# Side-chain requirements of a nanobody designed against FliG

The target was FliG from *Spirochaeta thermophila*, a switch protein of the bacterial flagellar motor. The binder was a nanobody, and both chains are numbered sequentially, without an antibody numbering scheme.

Target sequence, possibly a single domain: MKARIPHERILKEARRLDPVSLHNILMRTPDAEIAIPLLFMGEAEQRFLLSVLSEEKAARIRALMGRLQRVKIPYEMYSEVVKNLLIRLQGGRPPDVGTYYRPGIPRG

Starting nanobody: QVQLQESGGGLVQAGGSLRLSCAASGHTFSLLMMGWFRQAPGKEREFVGAINWISGSASYADSVKDRFTISRDNAKNTVYLEMNNLKPEDTAVYYCAASKAFRILASDPSDYDYWGQGTQVTVSS

In silico complex, binder last:
Amino acid sequence: MKARIPHERILKEARRLDPVSLHNILMRTPDAEIAIPLLFMGEAEQRFLLSVLSEEKAARIRALMGRLQRVKIPYEMYSEVVKNLLIRLQGGRPPDVGTYYRPGIPRG
Amino acid sequence: QVQLQESGGGLVQAGGSLRLSCAASGHTFSLLMMGWFRQAPGKEREFVGAINWISGSASYADSVKDRFTISRDNAKNTVYLEMNNLKPEDTAVYYCAASKAFRILASDPSDYDYWGQGTQVTVSS
């Protein structure tokens, strides 16, 4: 089976939602659960998702992405965070952020 | 386990171009990052560039920026290093490396879990 590109799935789901629904979902999403997937997207895709958020939340996520320069992101963390964001965009509720907390990643 | 095999090295005249390949095999599904390093005789291993395995976004050392391009072929689990406007100081053994983790600052060899055996690139003046 051909490997799927996870950020394309996130972007596909995000583009299907009306702007208000997308805004509300992303505003309820913990900053790290947006920031980590953004590291695996292109600049245009990052700009799109950040533009959906309030200025305050977008600024926090940009700052967190900068702090992630000092952090090693294991595949397991990446995989879980992407899966959980997809669940949120599809109208579900993923496990609590604390279930996959790892050292060196700010939790707020 | 992941195995990496470089190819495409050789002798080229200054100003010329060369494309290296790094084929990954084995348990490649968990890779997040691949990098290129080089080592000239008597020198320490030097970072050349790296690619985010997922997004395809690449970063480069200043010494090769604008001359080298890293790209990926998802279907072949292969990363390429296109080297243009080659200079004698680019002469080295080139290694590809891979990691099951991602770092924005990808230049530290200790962050890479798997290494190829290397391919020689020689640039004549």

The site combined helical residues of FliG, including Leu39, Phe40, Gln69, Tyr75 and Tyr78, with a loop running from Val71 to Pro74. The nanobody's CDR1 lay against the tyrosines, CDR2 against Phe40, and CDR3 along the loop. All structures and binding effects were computed, and none was measured. Each mutant was built from and compared with the working design, the best obtained up to that point.

## CDR1 and the aromatic patch

With aspartate in place of Phe29 and arginine in place of Ser30, the nanobody was predicted to outbind the starting design. Position 29 only grazed FliG Tyr75 before and after, while arginine kept the contact that serine had made with that ring. Its longer side chain may have covered the ring better, but the contacts did not reveal which substitution helped. Both were carried forward.

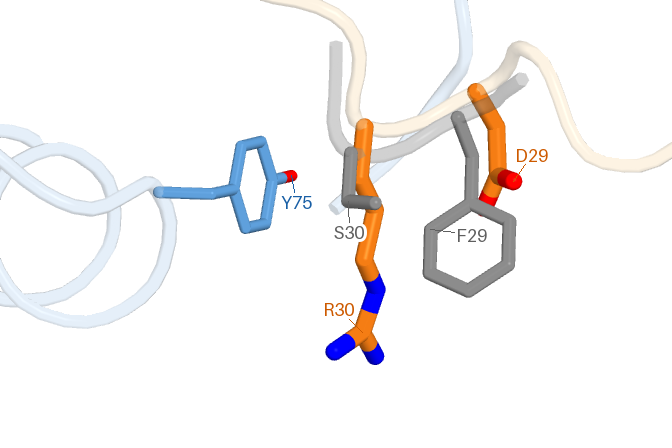
Aspartate at 29 and arginine at 30 are shown near FliG Tyr75, with old side chains gray, new ones orange and target residues blue. In every panel, a dashed line is a polar contact in that particular model; the text goes by what most predictions agree on, which may be fewer bonds.

Valine in place of Leu32 sharply lowered predicted binding. Leucine had nestled against FliG Phe40, Tyr75 and Tyr78, whereas the mutant could not be placed reliably on the target. Valine is also hydrophobic, but it is shorter and branches nearer the backbone, so it probably could not reach all three rings. Leucine was retained.

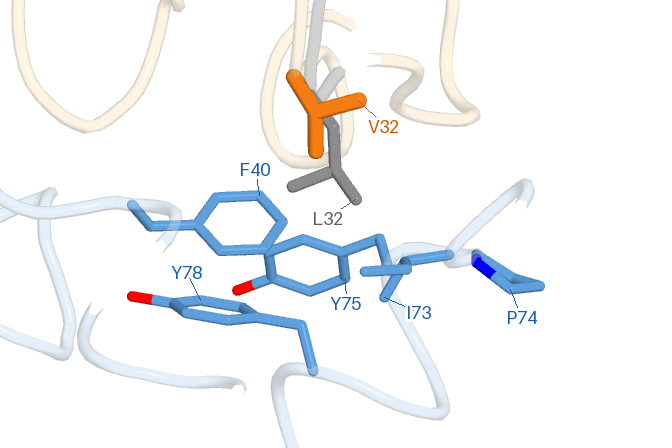
Valine replaces Leu32 near FliG Phe40, Tyr75 and Tyr78.

When glutamate in place of Asp29 accompanied valine in place of Leu32, the target was expected to be held far more weakly. The binding mode was again uncertain. Aspartate had hardly reached FliG Tyr75, and valine alone had already caused a large loss, so little could be learned about glutamate. Neither was kept.

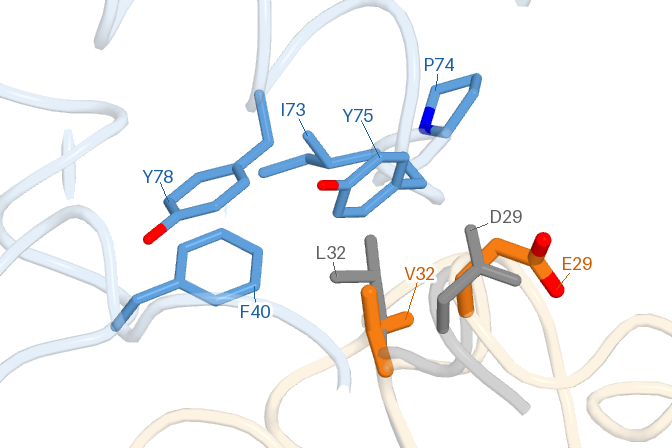
Valine at 32 and glutamate at 29 are shown with FliG Phe40, Tyr75 and Tyr78.

With tryptophan in place of Leu32, the mutant ranked far below the working design as a predicted binder and was discarded. No dependable arrangement replaced leucine's contacts with the three FliG rings. Aromatic side chains often pair well, but the bulky indole was probably too large for this space.

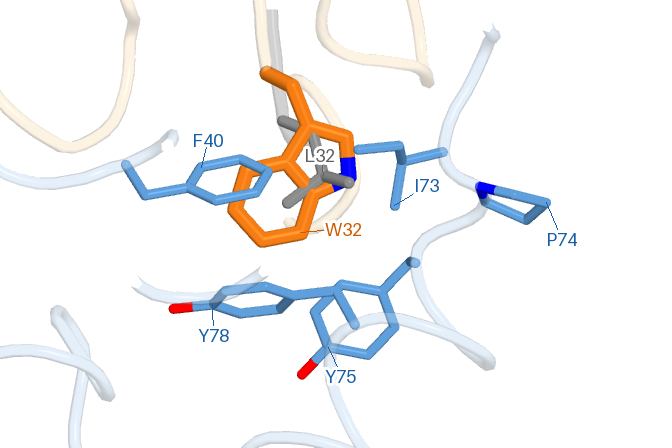
Tryptophan replaces Leu32 beside FliG Phe40, Tyr75 and Tyr78.

## CDR2 and CDR3 around Phe40 and the target loop

With leucine in place of Ser55, the modelled binder appeared to match the working design. Both side chains touched FliG Phe40 and Met41, and the nanobody's Ile104 gained a contact with FliG Leu39. Extra hydrophobic surface brought no clear benefit, perhaps because position 55 lay at the rim of the site. Serine stayed.

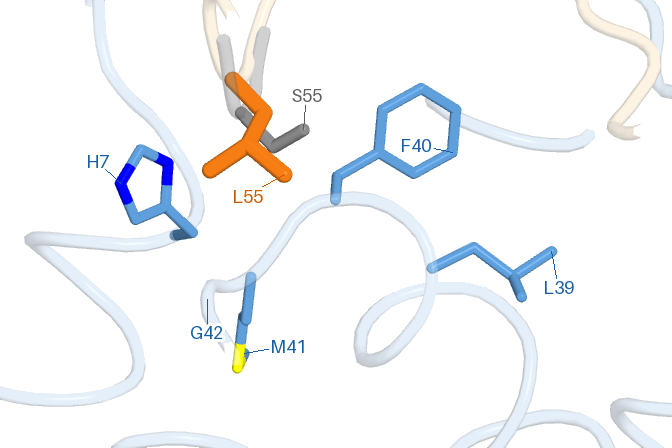
Leucine replaces Ser55 near FliG Phe40 and Met41.

Glutamate in place of Arg103, together with asparagine in place of Leu105, greatly reduced computed binding, and the pair was dropped. Arginine had rested against FliG Lys72 and leucine against Gln69, but the mutant had no well-defined position on the target. An acid near a lysine might seem attractive, yet it did not compensate for whatever was lost. The two effects could not be separated.

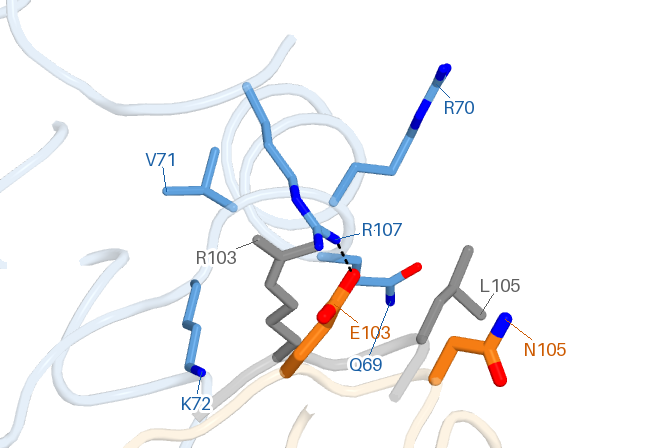
Glutamate at 103 and asparagine at 105 are shown near FliG Gln69 and Lys72.

With valine in place of Lys100, leucine in place of Phe102 and glutamine in place of Ile104, the predicted hold on FliG was much weaker. Positions 100 and 102 kept their main-chain hydrogen bonds to FliG Tyr75 and Ile73, respectively. Leu102 still met the target's Phe40 and Gln104 its Gln69, although the nanobody's Asn52 lost touch with Phe40. Backbone pairing was evidently insufficient, and the smaller or more polar side chains may have fitted less closely. No single substitution could be blamed, and none was adopted.

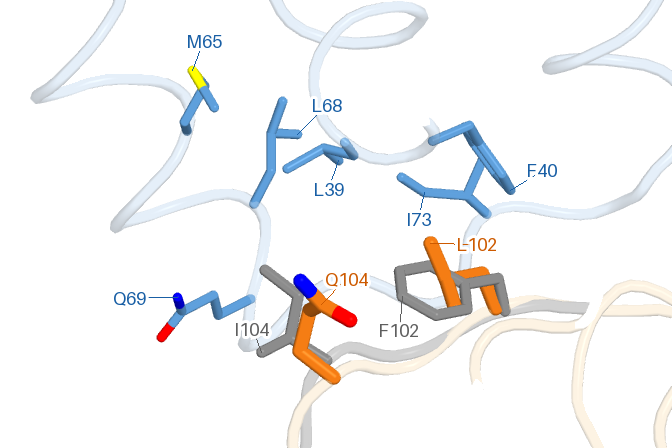
Leucine at 102 and glutamine at 104 are shown with FliG Phe40, Gln69 and Ile73.

Tyrosine in place of Arg103 put the mutant below the working design in predicted affinity. The ring kept arginine's contact with FliG Lys72 and also reached Val71, while the nanobody's Phe102 gained contact with FliG Ile73, and its Ile104 with Leu39. These additions did not explain the decline, but they showed that a broader footprint need not be a better one. Arginine remained.

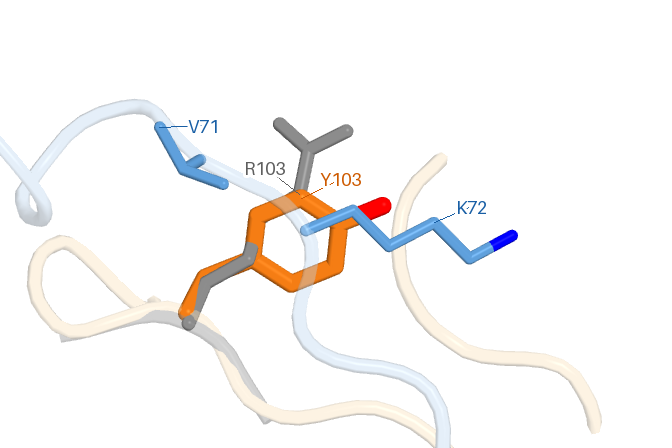
Tyrosine replaces Arg103 beside FliG Val71 and Lys72.

With tyrosine in place of Asn52, the nanobody was predicted to underperform the working design by a wide margin. Asparagine had hydrogen-bonded to the backbone of FliG Leu39 and leaned against Phe40, whereas the mutant's placement was unresolved. A large ring probably could not fit where the compact amide had approached the target's main chain. It was not kept.

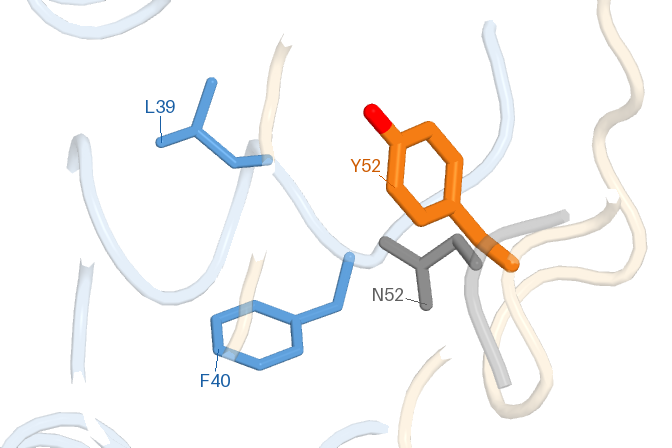
Tyrosine replaces Asn52 near FliG Leu39 and Phe40.

Threonine in place of Leu105 raised computed binding and entered the working design. Leucine had touched FliG Gln69, while threonine made no persistent target contact. Elsewhere, the nanobody's Phe102 reached FliG Leu39, its Ile104 reached Leu68, and its Asp111 regained the salt bridge to Lys72 seen in the starting design. The benefit therefore seemed indirect, with a smaller, polar residue letting the rest of CDR3 settle against the target.

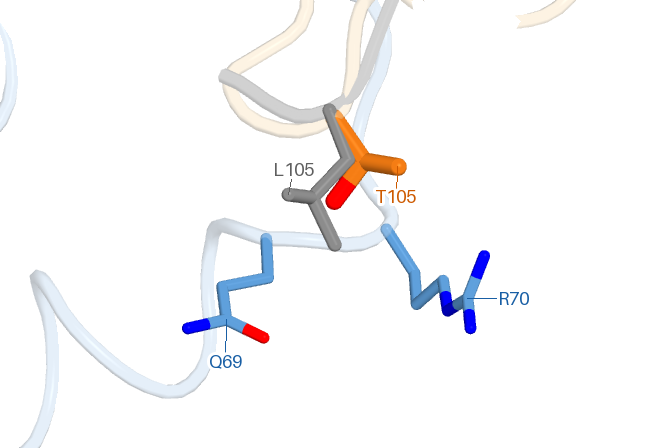
Threonine replaces Leu105 near FliG Gln69 and Arg70.

## The Tyr75 face and its neighbors

Were glycine adopted in place of Leu32, FliG was expected to be held far more loosely, so leucine stayed. The mutant lacked a credible bound arrangement. Removing the side chain presumably left a void among FliG Phe40, Tyr75 and Tyr78, and may also have made CDR1 more flexible.

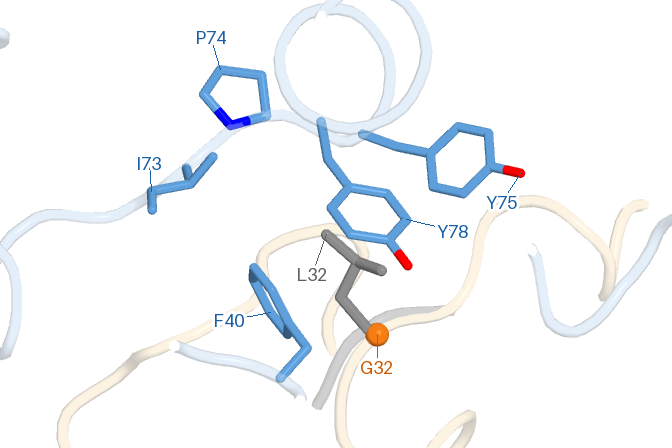
Glycine replaces Leu32 near FliG Phe40, Tyr75 and Tyr78.

With threonine in place of Arg30 and methionine in place of both Leu32 and Phe102, the mutant fell far below the working design in predicted binding and was set aside. By this stage Arg30 formed a salt bridge with FliG Glu76 besides touching Tyr75. Leu32 met the aromatic patch, and Phe102 lay against the target's Leu39, Phe40 and Ile73. The mutant's own contacts could not be established. Flexible methionines may have reproduced these shapes poorly, although no substitution was isolated.

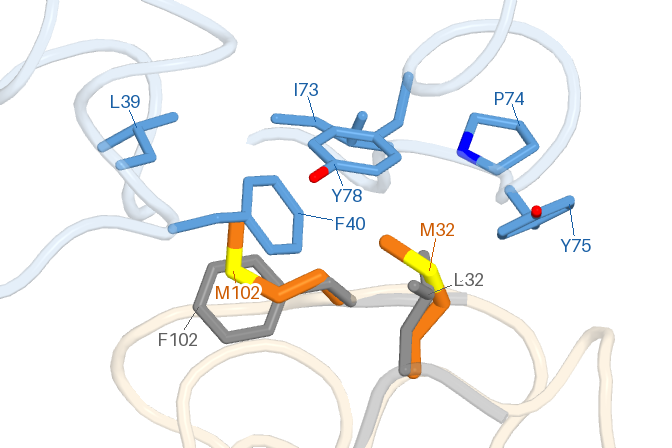
Methionines at 32 and 102 are shown with FliG Leu39, Phe40, Ile73, Tyr75 and Tyr78.

With asparagine in place of Arg30 and histidine in place of Ser55, the modelled binder appeared far weaker than the working design, and no trustworthy complex emerged. Asparagine could not form arginine's salt bridge to FliG Glu76, and histidine brought a rigid, polar ring to where serine had met Phe40 and Met41. Either might have contributed, and both were abandoned.

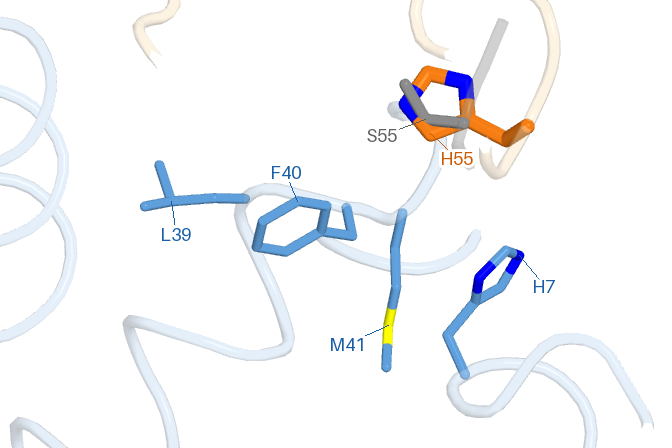
Histidine replaces Ser55 near FliG Phe40 and Met41.

Leucine in place of Arg30, combined with proline in place of Leu32, steeply lowered predicted binding and was not carried forward. The old contacts with FliG Glu76 and the aromatic patch gave way to an uncertain binding mode. Proline was the likelier cause, since it constrains the backbone and lacks leucine's reach, but it was not tested alone.

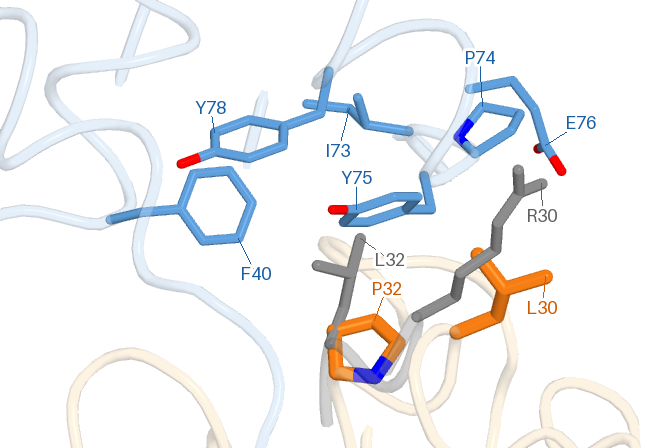
Leucine at 30 and proline at 32 are shown with FliG Phe40, Tyr75, Glu76 and Tyr78.

## The surface around Leu39 and Gln69

With valine in place of Arg30, phenylalanine in place of Ile104 and aspartate in place of Thr105, the target was expected to be held more tightly, and all three were adopted. Valine kept the contact with FliG Tyr75 without the Glu76 salt bridge, which was thus dispensable in this combination. Phe104 touched the target's Leu39 and Gln69 but no longer Leu68, and the nanobody's Phe102 lost contact with Leu39. Aspartate, like threonine, had no lasting partner. The new ring may have covered Leu39 more effectively, but the gain could be credited only to the set.

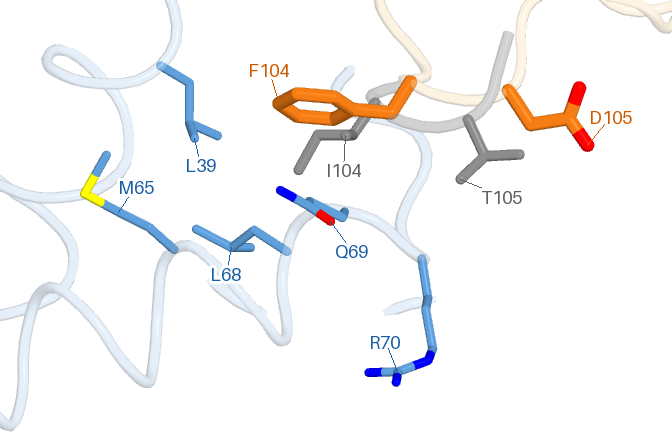
Phenylalanine at 104 and aspartate at 105 are shown with FliG Leu39, Leu68 and Gln69.

With glutamate in place of Asp29, leucine in place of Val30 and tyrosine in place of Phe104, the mutant ranked below the working design in computed binding and was not retained. Position 29 still skimmed FliG Tyr75 and position 30 still lay against it. Tyr104 kept the contact with the target's Gln69 but lost Leu39. Its hydroxyl may have shifted the ring off that nonpolar side chain, though the CDR1 substitutions could also have mattered.

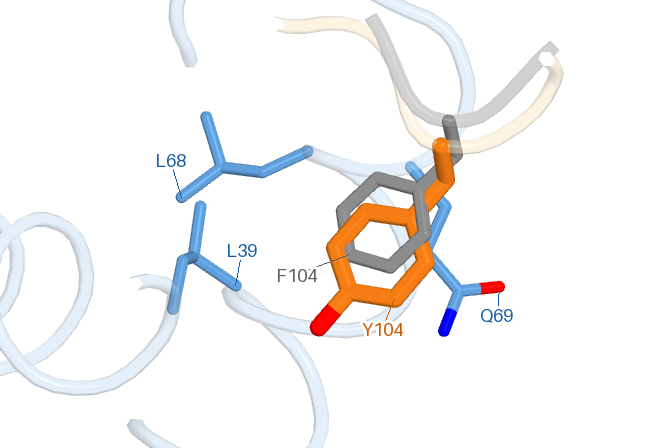
Tyrosine replaces Phe104 near FliG Leu39, Leu68 and Gln69.

## What the predictions favored at this site

The best design carried aspartate in place of Phe29, valine in place of Ser30, phenylalanine in place of Ile104 and aspartate in place of Leu105. It was predicted to bind far better than the starting nanobody, with a confidently modelled interface.

Final sequence: QVQLQESGGGLVQAGGSLRLSCAASGHTDVLLMMGWFRQAPGKEREFVGAINWISGSASYADSVKDRFTISRDNAKNTVYLEMNNLKPEDTAVYYCAASKAFRFDASDPSDYDYWGQGTQVTVSS

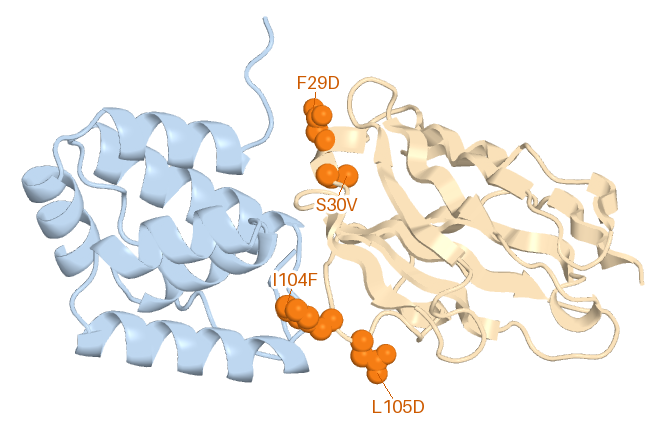
The final complex is shown with FliG pale blue, the nanobody pale orange and side chains that differ from the start as orange spheres.

The predictions favored a medium-sized hydrophobic side chain, specifically leucine, at nanobody position 32 against FliG Phe40, Tyr75 and Tyr78. They also favored compact asparagine at 52, which touched Phe40 in the final model, although its earlier hydrogen bond was absent. The nanobody's Ile54 met FliG His7 and Phe40 but was never varied. Position 55 accepted serine or leucine, and position 30 accommodated arginine or valine against the target's Tyr75.

In CDR3, the preferred arrangement kept main-chain hydrogen bonds from positions 100 and 102 to FliG Tyr75 and Ile73, with Arg103 alongside the target's Lys72 and Asp111 pairing with its charge. Phenylalanines at 102 and 104 covered FliG Phe40 and Leu39, respectively, though neither was tested in isolation. Position 105 did best with a small polar residue that needed no direct target contact.

The predictions argued most clearly against shrinking or enlarging Leu32 and against tyrosine at 52 or 103. Polar side chains at 104 were also disfavored, but only on the evidence of combined substitutions.